The starting design is a nanobody against a nuclear transport factor 2 family protein from Elizabethkingia.

Target sequence: MLDLLLHDDLLFIIPTGEVITKEQDLKNYKDRIIEIEELIPETESLNIIEDTAVITLTIVLKGKFRGNSFETQYRYIRFWKSIENELKVIGGSCIPSIALTE

Starting nanobody: QVQLQESGGGLVQPGGSLRLSCAASGSISKLYAMGWYRQAPGKQREPVAISLSEETINYAEPVKGRFTISRDNAQNKVYLQMNSLKPEDTAVYYCWLLDLIRERSSWGQGTQVTVSS

Numbering is sequential along each chain, with no antibody scheme. All structures and binding effects here are inferred by computation; none has been observed.

The nanobody sits mainly against the target's strands. In CDR3, Leu98, Leu100 and Glu103 gather around target Trp80, while Ile101 reaches target Glu44 and Leu57. CDR2 covers target Ile48 and Leu87, and Leu31 of CDR1 rests on target Glu44 and Leu46. Each round mutates the parent sequence, the best design up to that point.

## Round 1: positions 52, 103 and 105

L52Q + E103T + S105G ranks about level with the parent sequence and is not kept. In CDR2, Gln52 retains target Leu87 but loses Ile48. In CDR3, Thr103 gives up glutamate's salt bridge to target Arg78 and hydrogen bond to Tyr76, instead hydrogen bonding to Arg78 and packing against Leu5 and Trp80. Gly105, like serine, only grazes target Leu5. Gains and losses may cancel.

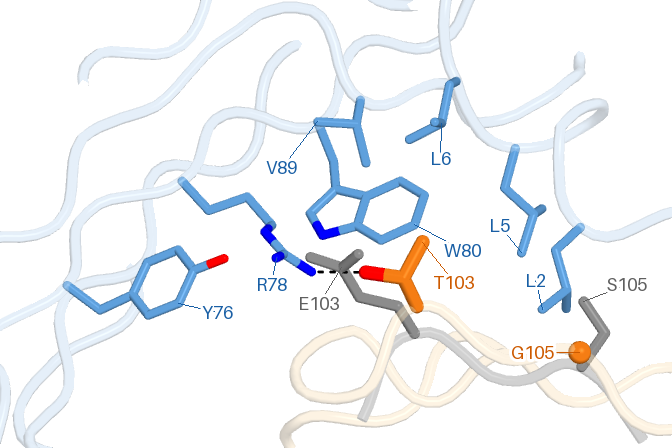
E103T + S105G near target Leu5, Arg78 and Trp80, with old side chains gray, new ones orange and target residues blue. These views use one predicted model apiece and draw its polar contacts as dashes; only those that persist from model to model count as bonds in the text.

## Round 2: position 58

N58S is predicted to be harmless but no improvement, so the parent sequence stands. This CDR2 residue moves its hydrogen bond from target Ser82 to the loop residue Asn85, apparently an even trade.

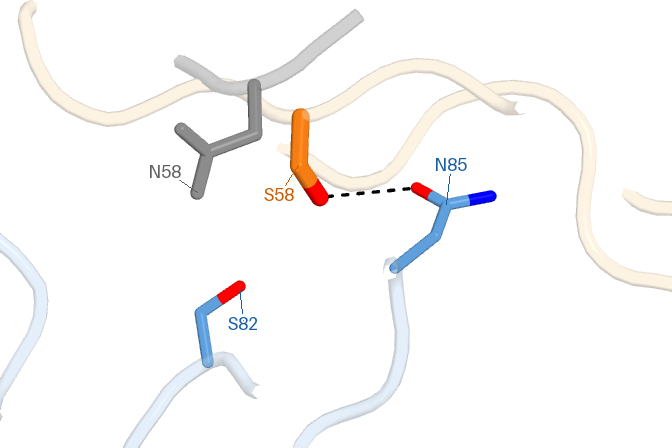
N58S with target Ser82 and Asn85.

## Round 3: position 100

L100I ranks far worse and is dropped. Leucine packs against target Ile55 and Trp80, whereas the mutant cannot be placed reliably. Isoleucine branches closer to the backbone, which may disturb CDR3 in this particular sequence, but no contacts are available to confirm that.

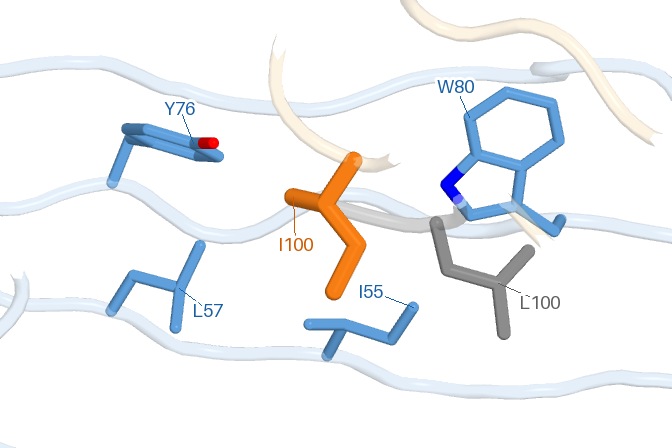
L100I with target Ile55, Leu57, Tyr76 and Trp80.

## Round 4: position 100

L100A brings a large predicted loss and is discarded. Its binding geometry is uncertain, though a methyl group is probably too small to cover target Ile55 and Trp80 as leucine does.

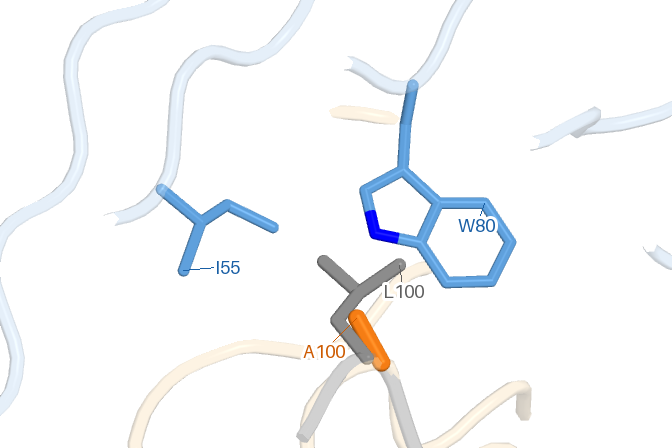
L100A with target Ile55 and Trp80.

## Round 5: position 98

L98I is predicted to bind much more weakly and is rejected. Leu98 spans target Leu5, on a helix, and the strand residues Trp80 and Leu87. Its equally hydrophobic isomer yields no dependable model of the complex, suggesting that shape matters here.

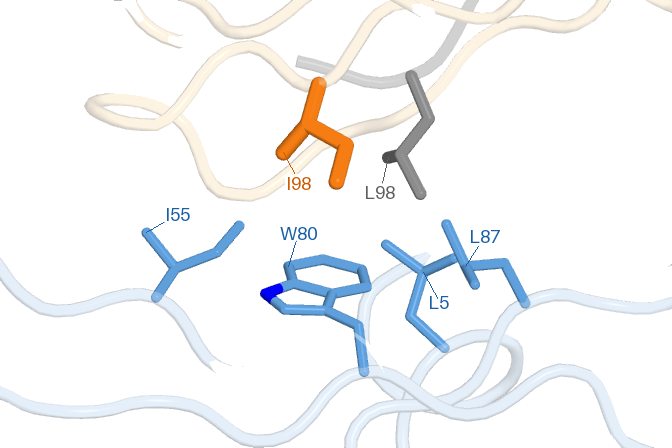
L98I with target Leu5, Trp80 and Leu87.

## Round 6: positions 31, 52 and 56

L31Y + L52Y + T56I ranks worse and is not kept. Tyr31 holds target Leu46 but loses Glu44. Tyr52 leaves target Ile48 and hydrogen bonds to Ser82 and the Asn85 backbone, while Ile56 meets Ile48 as threonine did. Binder Ile50 and Asn58 lose their contacts, so the bulky Tyr52 may crowd its neighbors, although no mutation is isolated.

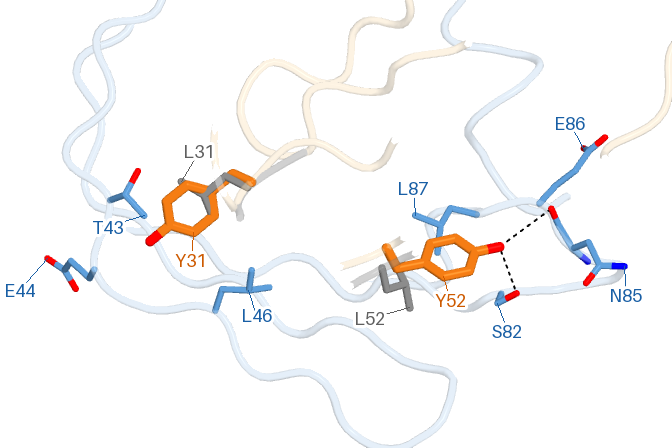
L31Y + L52Y with target Glu44, Leu46, Ser82, Asn85 and Leu87.

## Round 7: position 98

L98W is predicted to be very harmful, and leucine stays. No reliable arrangement emerges. The indole may be too large for the space among target Leu5, Trp80 and Leu87.

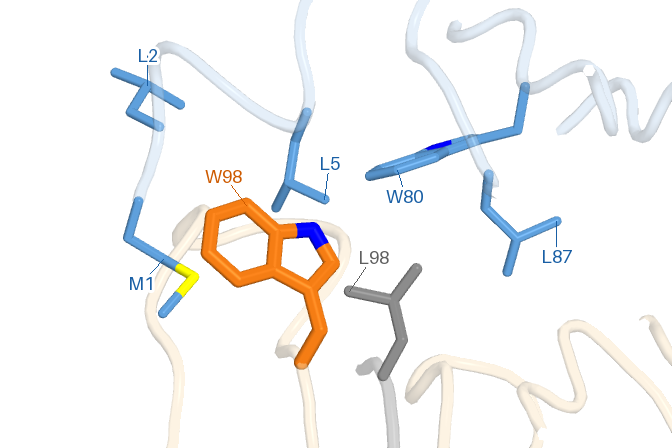
L98W with target Leu5, Trp80 and Leu87.

## Round 8: positions 31, 58 and 98

L31R + N58R + L98I ranks far worse and is dropped. The old residues touch target Glu44 and Leu46, Ser82, and the Trp80 patch respectively; the new ones cannot be placed with confidence. L98I alone already has this effect, so little is learned about the arginines.

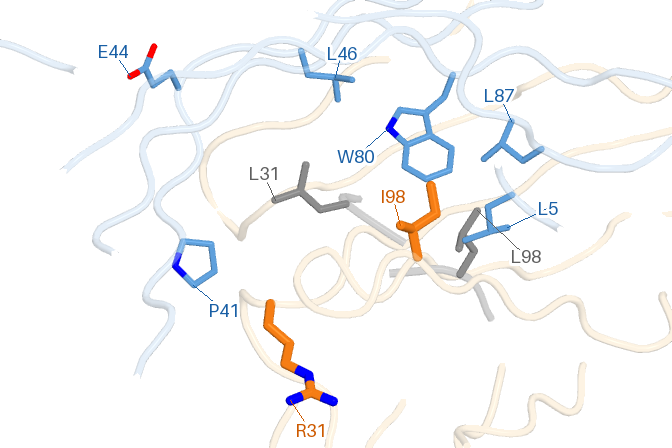
L31R + L98I with target Glu44, Leu46, Trp80 and Leu87.

## Round 9: position 102

R102Y is predicted to bind more tightly and becomes the parent sequence. Arginine at this CDR3 position only brushes target Leu39 and Pro41, while tyrosine packs against both. A flat aromatic ring likely suits this nonpolar surface better than a flexible, charged chain.

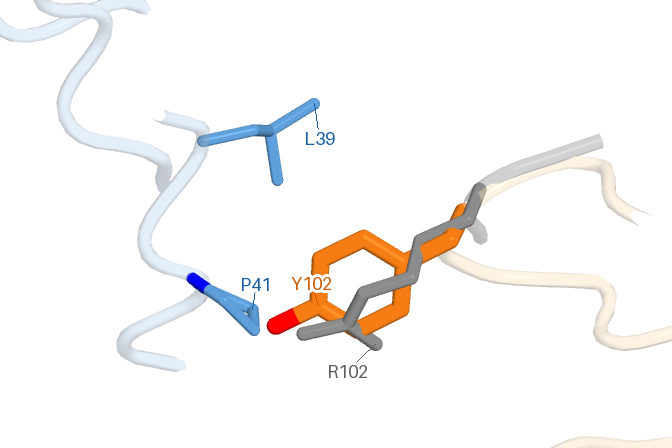
R102Y with target Leu39 and Pro41.

## Round 10: position 102

With Y102S the design ranks far worse, so tyrosine is retained. Serine makes no lasting contact, leaving target Leu39 and Pro41 uncovered. New hydrogen bonds from CDR2 to the target backbone do not compensate, which supports the value of the ring's packing.

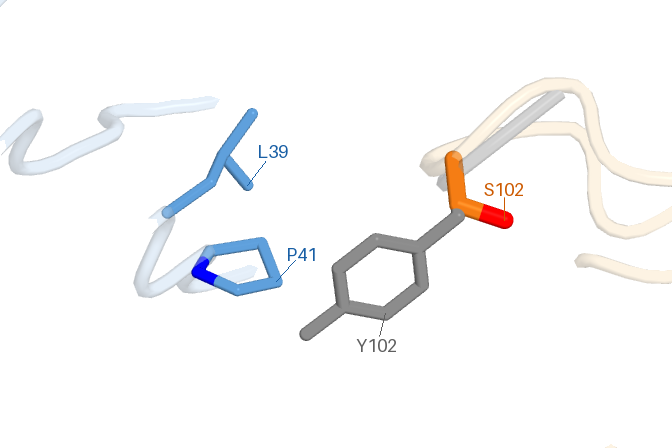
Y102S with target Leu39 and Pro41.

## Round 11: position 50

I50L leaves predicted binding essentially unchanged and is not adopted. In the current parent sequence, this CDR2 isoleucine only skims target Asn85 and Leu87. Leucine sits more fully on Leu87, and the binder's Tyr59 backbone gains a hydrogen bond to target Asn85. The contacts do not explain the lack of benefit.

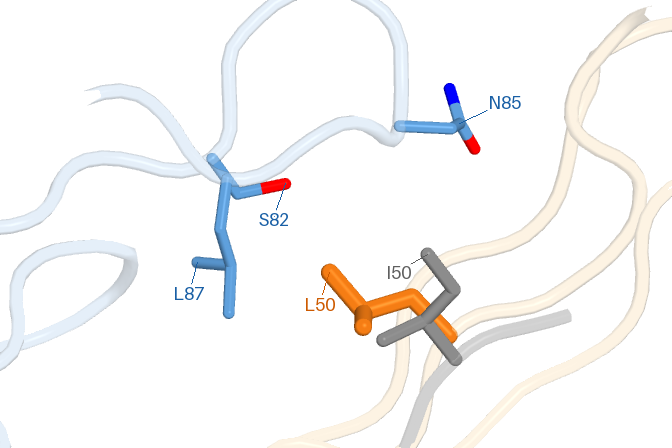
I50L with target Ser82, Asn85 and Leu87.

## Round 12: position 103

E103N is a predicted loss and is set aside. Asparagine still hydrogen bonds to target Arg78, but both the salt bridge and the packing on Trp80 disappear. Threonine in round 1 also lacked the charge yet kept Trp80, so that packing may matter, though the accompanying mutations blur the comparison.

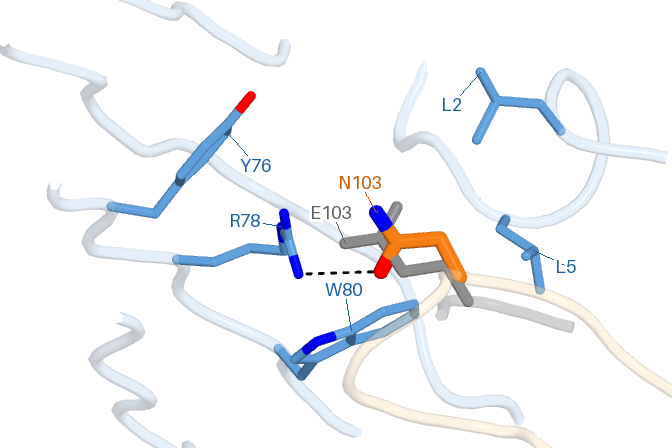
E103N with target Tyr76, Arg78 and Trp80.

## Round 13: positions 30, 55 and 58

K30R + E55R + N58S is predicted to be helpful, and all three mutations enter the parent sequence. In CDR1, Arg30 forms a salt bridge with target Glu44, which lysine hardly reached. In CDR2, Glu55 had no stable partner, whereas Arg55 lies against target Ile48 and hydrogen bonds to its backbone. Ser58 exchanges the bond to target Ser82 for contact with Asn85.

N58S was neutral earlier, so the arginines are plausible contributors on this acidic target, but neither is tested alone.

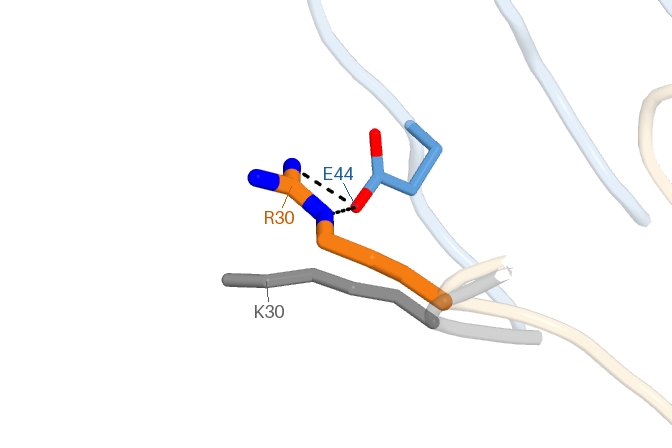
K30R with target Glu44.

## Round 14: positions 57, 100 and 105

I57L + L100N + S105V is predicted to bind much more weakly and is rejected. The nanobody shifts, and its Leu57 loses the hold that isoleucine had on target Ile48. Asn100 leaves target Ile55 and Trp80 for target Leu57, while Val105 goes from serine's glancing contact to packing on target Leu5 and Trp80. A polar residue at the hydrophobic position 100 is a likely, but unisolated, cause.

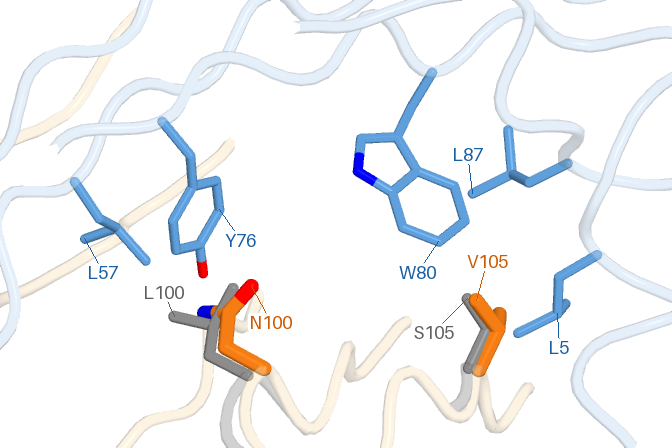
L100N + S105V with target Leu5, Leu57 and Trp80, the old binder overlaid on the new pose.

## Round 15: position 98

L98M ranks far worse and is not kept. Methionine still meets target Leu5 and Trp80 but misses Leu87, which binder Leu52 and Trp96 now touch. Hydrogen bonds from binder Tyr37 and Arg55 also vanish. Leucine's branched tip may seat the wider interface in a way that a straight chain cannot.

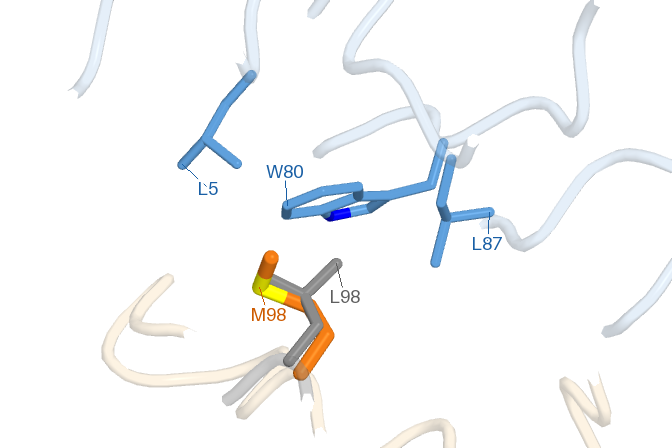
L98M with target Leu5, Trp80 and Leu87.

## Round 16: positions 55, 100 and 105

R55Y + L100I + S105T makes little predicted difference, and the parent sequence stays. Tyr55 packs against target Leu46 and Ile48 without arginine's backbone hydrogen bond, and Thr105 moves from the edge of target Leu5 to Met1. Ile100 keeps target Ile55 and Trp80, in contrast to round 3. Isoleucine's fit evidently depends on the surrounding sequence, for reasons the contacts do not reveal.

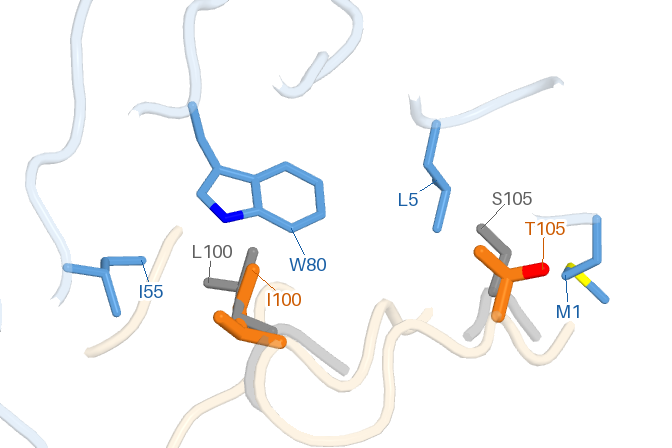
L100I + S105T with target Met1, Leu5, Ile55 and Trp80.

## Round 17: positions 50, 58 and 98

I50N + S58H + L98N is a large predicted loss and is discarded. Asn50 trades packing on target Glu86 and Leu87 for a hydrogen bond to the Asn85 backbone, and His58 moves from target Asn85 to Ser82. Asn98 keeps only target Trp80, losing Leu5 and Leu87. Stripping hydrophobic cover from Leu87 is a plausible cause, though the mutations cannot be separated.

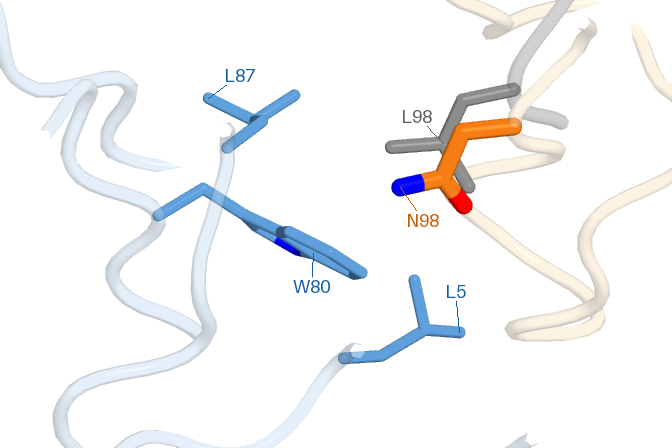
L98N with target Leu5, Trp80 and Leu87.

## The final design

The best design is that of round 13, carrying K30R + E55R + N58S + R102Y. It ranks far better than the start, and its predicted interface is moderately confident.

Final nanobody: QVQLQESGGGLVQPGGSLRLSCAASGSISRLYAMGWYRQAPGKQREPVAISLSERTISYAEPVKGRFTISRDNAQNKVYLQMNSLKPEDTAVYYCWLLDLIYERSSWGQGTQVTVSS

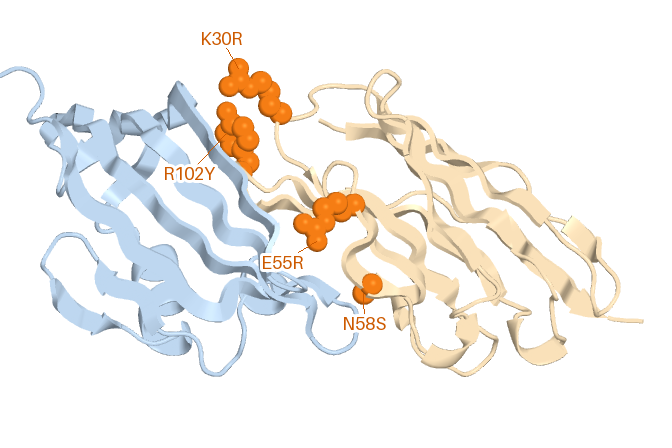
The whole final complex, with the target pale blue, the binder pale orange and side chains that differ from the start as orange spheres.

## What this target wants

The predictions favor a closely fitted hydrophobic CDR3 around target Trp80. Binder position 98 wants leucine, spanning target Leu5, Trp80 and Leu87; every replacement tried ranks far worse. Position 100 wants a similarly sized aliphatic residue over target Ile55 and Trp80, with leucine safest and isoleucine tolerated in one combination. Tyrosine at 102 covers target Leu39 and Pro41, and glutamate at 103 pairs with target Arg78 while touching Trp80.

At the edges, the predictions favor a combination that includes Arg30 toward target Glu44 and Arg55 along target Ile48. Binder position 50 accepts isoleucine or leucine, and 58 asparagine or serine. They disfavor reshaping position 98, placing small or polar residues at 100, and shrinking 102 to serine. Extra hydrogen bonds elsewhere do not appear to make up for lost hydrophobic packing.